User: The target is a ferritin-like domain-containing protein from Bacillales.

Target sequence: MALVGELTAIRFYRRLMDMAPNAEHREQIEHAYKDEHKHYRMFAHLYFRLTGRRPDVQPMTVTFATYEEGLKKAFYDEVEAAELYRDTQLLTRSQTIRDIFYEAMTDEMEHAARFSFIYHQL

Starting minibinder sequence: DDDDDDDDGGVSNDALAFILLLIVDEVLSSDDSDDEKKRKLKKVRKLLDKLEVNNEYVAEARKLIEEYL

Computed backbone of the complex, before any changes:
């Protein structure tokens, strides 16, 4: 399920990049797109370490009508993800879990900043 | 009906649910005070609610939390 969320974000950002109005917007979204692949690998690796299994997940379809709507949703989703990862890491003493969630949290905050910056250009 | 379809959280479900279950086990077995355990478990319950998914990890975590609270 965490991996479903990351795969869903990957598909979402692919569509958003396709709708981007210029190269600058596409490049900023591409940075987040690449980080979502990294997050997928981090969570899949953690899941394998803890269960001995590889995840078997399919992403959900996410739709939006316009580029502006999609970018705004991306911003809010990144902010909410950052808060969730922060709150999760604060509840455990496991350094392995804390390190993974800290990296994911700070990446989501960075993505939100990128999306806010290019959203302001619209 | 919107809460079922609310996707403003943008959350990973299966691995995160599993991690939250591990955290519940950690809290219950810790040397934290009863009040601190309840505080942490209430926070985990809130995080589980944000996932909006019902898998085996969520179900077990909720069960353990409710038994303690």
């Amino acid at each position: 399920m965490a991996l479903v969320g990351e795969l869903t974000a990957i598909r979402f950002y692919r569509r958003l990049m396709d709708m981007a109005p210029n190269a600058e917007h596409r490049e900023q979204i591409e940075h987040a797109y690449k980080d979502e692949h990294k997050h997928y690998r981090m969570f899949a690796h953690l899941y394998f370490r803890l269960t001995g299994r590889r995840p078997d997940v399919q992403p959900m379809t996410v739709t939006f009508a316009t580029y502006e709507e999609g970018l705004k949703k991306a911003f809010y989703d990144e902010v909410e993800a950052a808060e969730l990862y922060r709150d999760t890491q604060l509840l455990t003493r496991s350094q392995t879990i804390r390190d993974i969630f800290y990296e994911a949290m700070t990446d989501e905050m960075e993505h939100a900043a990128r999306f806010s910056f290019i959203y302001h250009q619209l | 009906d919107d809460d079922d379809d609310d996707d403003d959280g943008g959350v990973s479900n299966d691995a995160l649910a599993f991690i939250l279950l591990l955290i519940v086990d950690e809290v219950l077995s810790s040397d934290d005070s009863d009040d601190e355990k309840k505080r942490k478990l209430k926070k985990v319950r809130k995080l589980l609610d944000k996932l909006e998914v019902n898998n085996e990890y969520v179900a077990e975590a909720r069960k353990l939390i409710e038994e303690y609270l």

Advisor: All structures and changes in binding discussed here are computed predictions, and none is confirmed by measurement.

User: In the first trial, is predicted binding preserved, improved or reduced by the binder mutations Asn13→His/Asp14→Tyr/Ile19→Leu?

Advisor: Reduced, so the starting design remains the reference. All three lie in the binder's second helix. Asn13 has no lasting contact, Asp14 grazes target Tyr47, and Ile19 sits against the target's hydrophobic Leu46, Ile97 and Phe101. The variant has no reliable modelled placement, so the loss cannot be traced to one mutation.

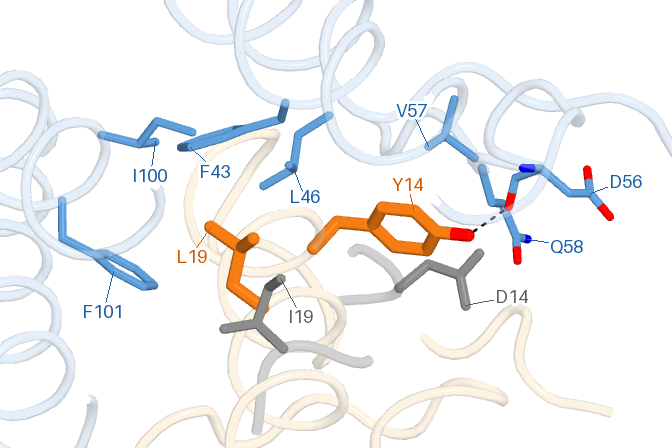
Ile19→Leu and Asp14→Tyr near target Leu46, Asp56 and Phe101, with old side chains gray, new ones orange and target residues blue. These views use one predicted model apiece and draw its polar contacts as dashes; the text counts only contacts that most of the models share.

User: Is it fair to say that Asp8→Gly/Ala15→Leu/Glu26→Asp outperforms the reference?

Advisor: No, it is predicted to bind far worse. The binder's loop residue Asp8 has no stable partner, and Ala15, in helix 2, only brushes target Tyr47. Further along that helix, Glu26 hydrogen-bonds to target Thr92 and the Arg93 backbone. A shorter aspartate might not reach them, but the variant's position is too uncertain to tell.

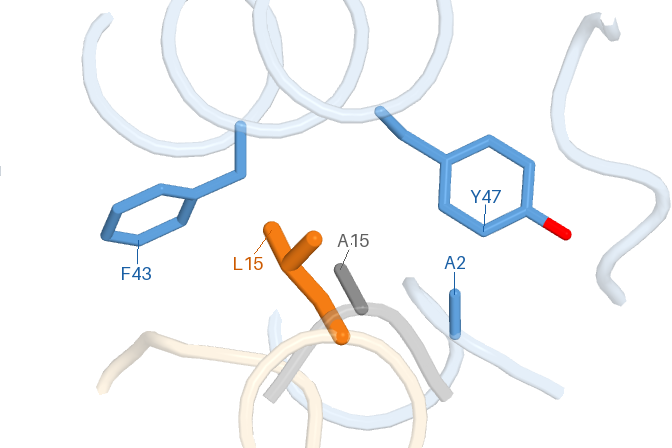
Ala15→Leu beside target Ala2, Phe43 and Tyr47.

User: What verdict would you give Ala15→Ile on its own?

Advisor: Favourable; predicted binding goes up, and this becomes the reference. Where alanine hardly reaches target Tyr47, isoleucine rests against both Tyr47 and Leu3. The binder shifts, and its Leu47 loses contact with target Leu84. The larger hydrocarbon side chain probably fills space beside the aromatic ring. Leucine here came with other mutations, so the two cannot be compared directly.

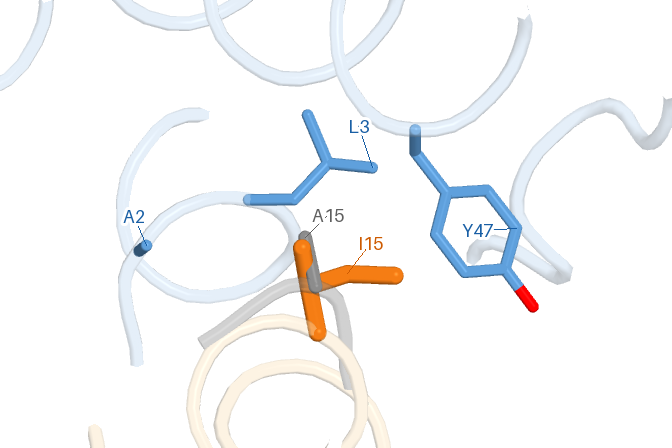
Ala15→Ile with target Ala2, Leu3 and Tyr47.

User: Is the Ile23→Leu variant worse at binding than the reference?

Advisor: Yes, far worse in the prediction. Both side chains contact target Leu91 and Thr92 from helix 2, although the binder's placement changes. The contacts do not explain the loss. Isoleucine branches closer to the backbone, and that shape may matter here.

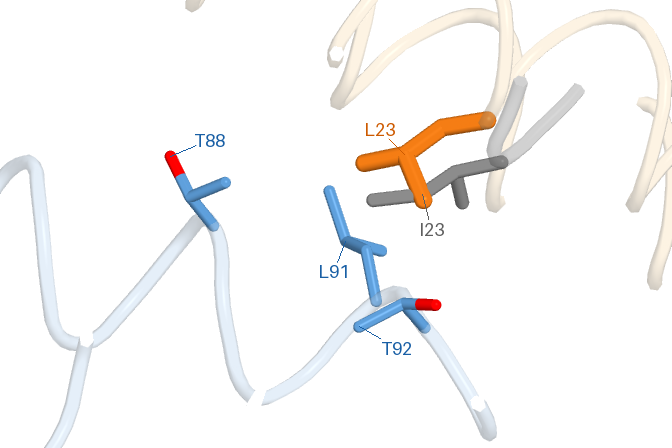
Ile23→Leu with target Thr88, Leu91 and Thr92.

User: Does Phe18→Asp/Ile19→Leu preserve, improve or reduce binding?

Advisor: It greatly reduces predicted binding. Binder Phe18, in helix 2, lies against target Tyr47, Leu50 and Thr51, whereas aspartate only skims Tyr47 and Thr51. As the binder moves, Leu19 keeps isoleucine's partners and adds target Leu50. Putting a small, charged group on a largely nonpolar patch is the likelier cost, though neither mutation is isolated.

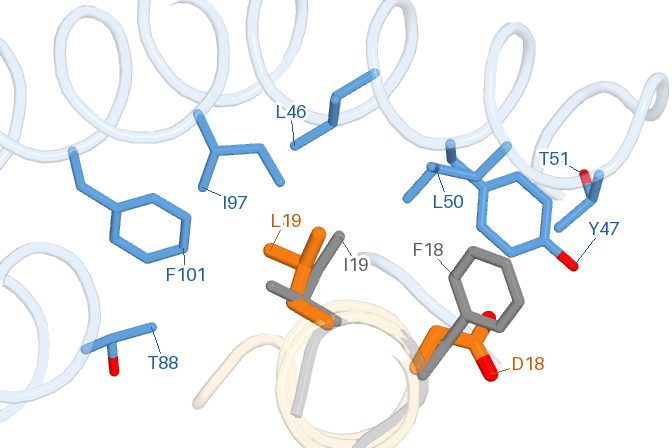
Phe18→Asp and Ile19→Leu with target Tyr47, Leu50, Ile97 and Phe101.

User: Would Asp8→Glu/Leu16→Gln outperform the reference?

Advisor: No, its computed binding is much weaker. The binder shifts, and Glu8 makes only glancing contacts with target Val4, Thr8 and Val62. In helix 2, Gln16 retains leucine's partners, target Leu84 and Phe101, and adds Leu3. These hydrophobic side chains offer an amide no good hydrogen-bond partner, so burying it may be costly.

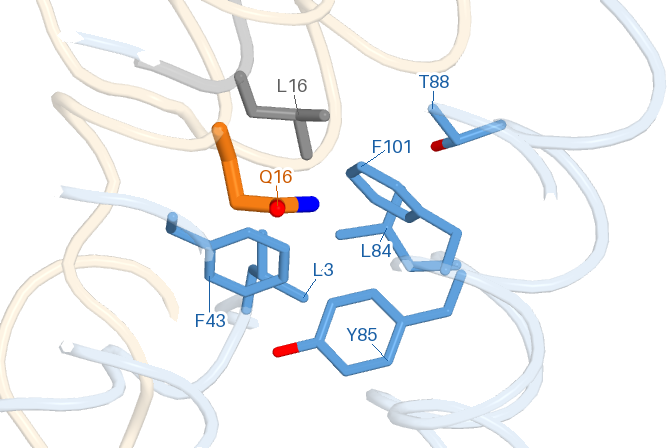
Leu16→Gln with target Leu3, Leu84 and Phe101.

User: What is your verdict on Gly9→Met/Asn13→Leu/Val27→Tyr?

Advisor: Strongly unfavourable; predicted binding drops sharply. In the binder's loop, Met9 reaches target Ala9, where glycine only grazed Met60. Leu13 gives up asparagine's hydrogen bond to the target Met1 backbone. In helix 2, Tyr27 turns a faint contact with target Leu91 into a hydrogen bond to its backbone, and leans on Arg93. However, the binder shifts, its Glu26 loses target Thr92 and its Lys40 loses target Leu91, which may outweigh the gains.

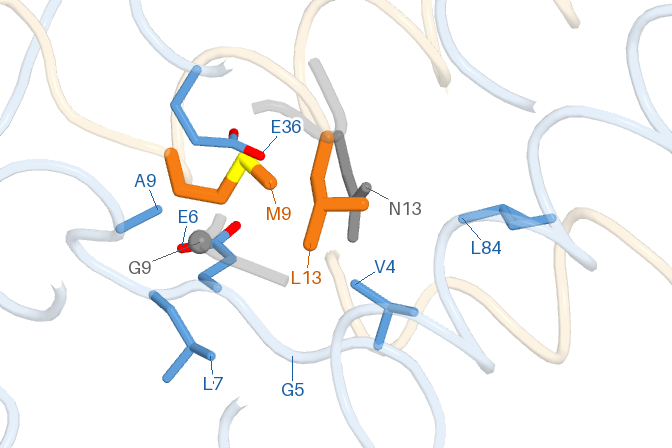
Gly9→Met and Asn13→Leu near target Ala9 and Leu84, with the old binder overlaid on the new pose.

User: Does Asp8→Tyr/Val11→Leu/Lys40→Arg bind worse than the reference?

Advisor: Yes, it is predicted to be far worse. The binder repositions, with Tyr8 just reaching target Asp77 and loop residue 11 trading target Val4 for Tyr85. In helix 3, Arg40 hydrogen-bonds to the backbone of target Leu91 instead of resting on that residue, and its positive charge, like lysine's, lies near target Arg93. Binder Leu47 also gains target Leu91. These changes give no clear reason for so large a loss.

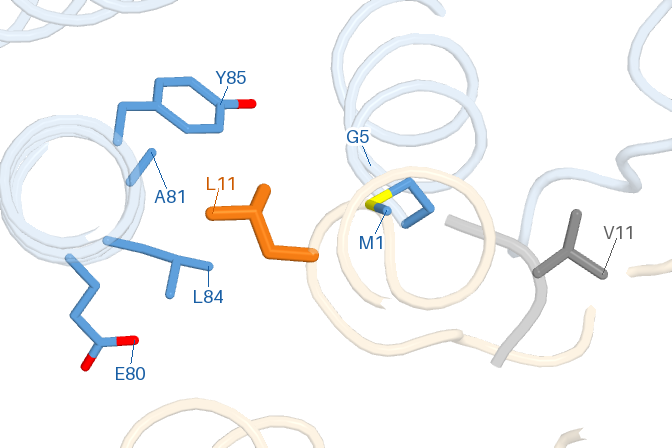
Val11→Leu near target Leu84 and Tyr85, with the old binder overlaid on the new pose.

User: Is binding preserved, improved or reduced following Leu51→Gln?

Advisor: Reduced, according to the prediction. This binder residue sits in the loop after helix 3 and has only marginal contact with target Leu84 either way. The interface offers no explanation, though leucine could be supporting the binder's own fold.

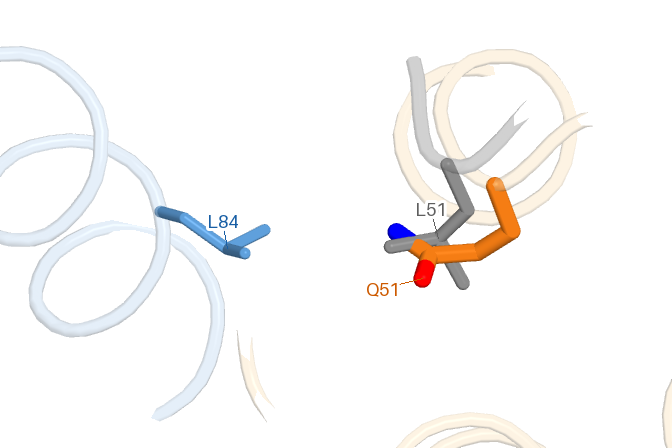
Leu51→Gln beside target Leu84.

User: Is it fair to say that Asp8→Ile/Asn13→Pro outperforms the reference?

Advisor: Yes, it is predicted to bind better and becomes the new reference. Ile8 settles against target Tyr40 and Val57, where aspartate had no stable partner. Pro13 loses the hydrogen bond to target Met1 and only brushes Val4. As the binder shifts, its Gly10 backbone hydrogen-bonds to target Glu36 and its Val11 meets target Phe43, while its Leu16 leaves target Leu84. Proline's rigidity at the start of helix 2 may help seat the preceding loop, but the credit belongs to the pair.

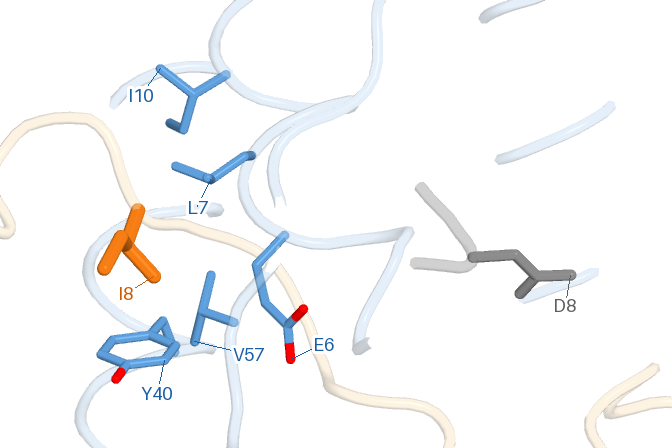
Asp8→Ile near target Tyr40 and Val57, with the old binder overlaid on the new pose.

User: How would you judge Asp5→Ser/Glu26→Ala/Lys43→Gln?

Advisor: Unfavourable; predicted binding falls a long way. Binder position 5, in helix 1, has no lasting contact in either form, and Gln43, in helix 3, keeps lysine's contact with target Leu91. Ala26 cannot make glutamate's hydrogen bonds to target Thr92 and the Arg93 backbone, which is the most plausible cause. Binder Tyr57 also loses a hydrogen bond to target Arg53.

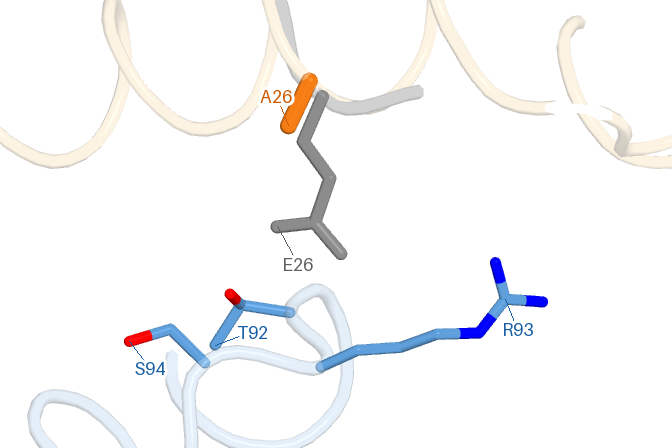
Glu26→Ala with target Thr92, Arg93 and Ser94.

User: Is Ile8→Val/Val11→Phe worse than the reference?

Advisor: Yes, its modelled binding is weaker. The shorter Val8 loses target Val57 and only grazes Leu7, His37 and Tyr40. Phe11 leaves target Phe43 and Tyr85 for the stretch from Leu3 to Leu7. Binder Gly10 loses its hydrogen bonds to target Glu36, binder Ile19 swaps target Phe43 for Leu46, and binder Leu16 regains target Leu84. The bulky ring may be pulling the loop out of place.

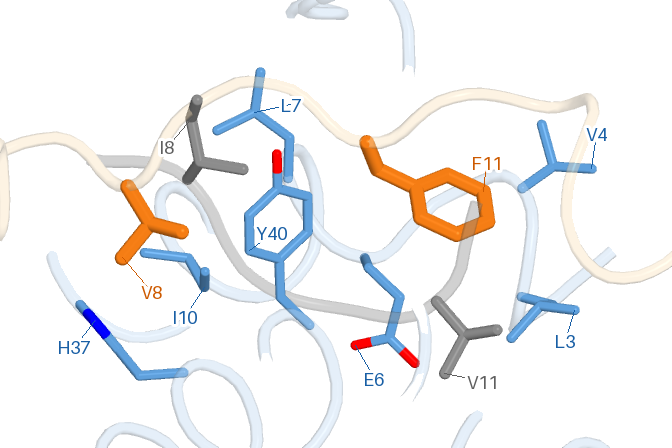
Ile8→Val and Val11→Phe near target Leu3, Leu7 and Tyr40, with the old binder overlaid on the new pose.

User: Does Ile23→Ser/Glu26→Gln/Leu47→Lys preserve, improve or reduce binding?

Advisor: Predicted binding is greatly reduced. In the reference, binder Ile23 covers target Leu91 and Thr92, Glu26 bonds to that same target loop, and Leu47, in helix 3, meets target Leu84 and Asp87. The variant replaces two hydrophobic side chains with polar ones and neutralises the glutamate. Any of these could hurt, and no dependable bound structure emerges to separate them.

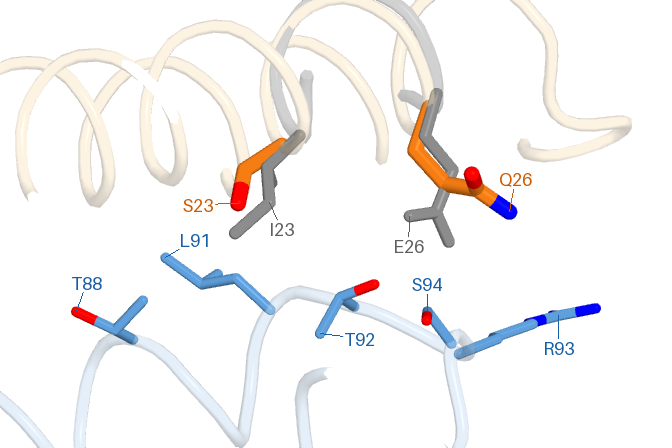
Ile23→Ser and Glu26→Gln near target Leu91, Thr92 and Arg93, with the variant overlaid on the earlier design's pose.

User: Would you say Ile8→Gln/Gly9→Ile/Asp14→Phe outperforms the reference?

Advisor: Yes, predicted binding improves, and it takes over as the reference. Gln8 keeps target Tyr40 and Val57, so that contact does not require a purely hydrophobic residue. Where glycine made only faint contacts, Ile9 nestles among target Ala9, Ile10, Tyr13, Tyr33, Glu36 and His37. Phe14 gains target Tyr47, Pro55 and Asp56, where aspartate had no stable partner.

Binder Ile15 also picks up target Ala44. Binder Gly10 keeps only its backbone-to-backbone bond with target Glu36, and binder Glu56 and Tyr57 release target Arg53. The added nonpolar burial probably outweighs those losses, though no single mutation can take the credit.

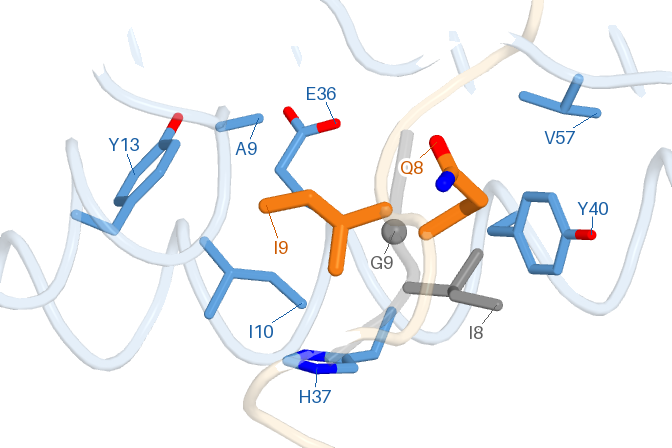
Ile8→Gln and Gly9→Ile with target Ile10, Tyr13, His37, Tyr40 and Val57.

User: What verdict would you give Phe18→Glu/Glu26→Tyr?

Advisor: Very unfavourable; computed binding goes far down. The binder loses the ring that covers target Tyr47, Leu50 and Thr51, along with the carboxylate that bonds to target Thr92 and Arg93. The variant cannot be placed reliably, but the result agrees with the earlier trials that altered either position.

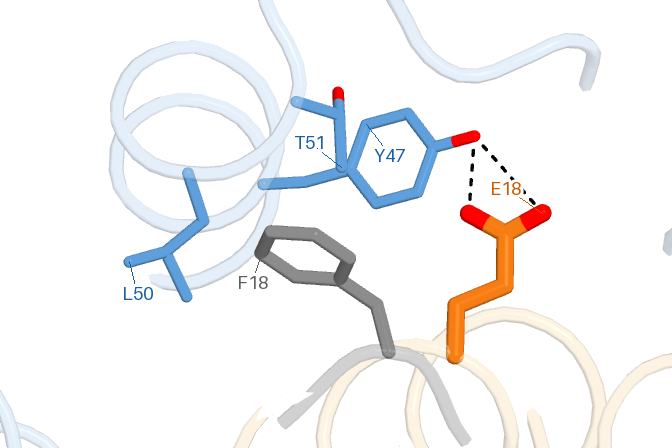
Phe18→Glu with target Tyr47, Leu50 and Thr51.

User: Is the Asp1→Asn variant worse than the reference?

Advisor: No, predicted binding is about equivalent, and the reference stays. Neither residue at the binder's tip holds on to the target, so removing this charge seems to matter little. Binder Leu16 gains a contact with target Tyr85, without a clear benefit.

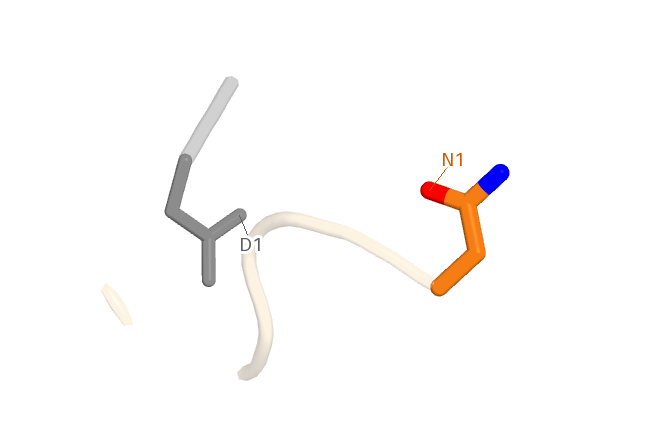
Asp1→Asn, with the old binder overlaid on the new pose and no target residue close enough to draw.

User: Which design comes out best overall, and what does this target want from a binder?

Advisor: The best carries Asp8→Gln/Gly9→Ile/Asn13→Pro/Asp14→Phe/Ala15→Ile relative to the start. It is predicted to bind far better, with a confidently modelled interface.

Final sequence: DDDDDDDQIGVSPFILAFILLLIVDEVLSSDDSDDEKKRKLKKVRKLLDKLEVNNEYVAEARKLIEEYL

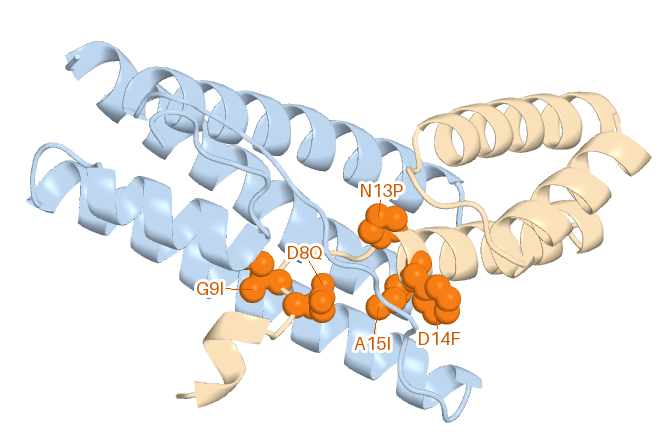
The final complex, with the target pale blue, the binder pale orange and side chains that differ from the start as orange spheres.

The predictions favour a hydrophobic face on binder helix 2. Phe14, Ile15 and Phe18 surround target Tyr47, Leu16 and Ile19 meet target Phe101, and Ile23 covers target Leu91 and Thr92. Among the gains, only Ile15 is established on its own. At the far end, they favour Glu26 for its hydrogen bonds to target Thr92 and the Arg93 backbone. Binder Asp32 adds a salt bridge to that arginine, and binder Leu47 lies against target Leu84, Asp87 and Thr88.

They also favour a well-seated binder loop ahead of Pro13: glutamine or isoleucine at position 8 for target Tyr40 and Val57, Ile9 between target Tyr13 and His37, the Gly10 backbone bonded to target Glu36, and a compact Val11 against target Phe43 and Tyr85.

They argue against leucine at binder position 23 and glutamine at 51, each unfavourable alone. On the weaker evidence of combined mutations, they also argue against polar or charged residues at 16, 18 and 23, larger side chains at 11, and replacing Glu26.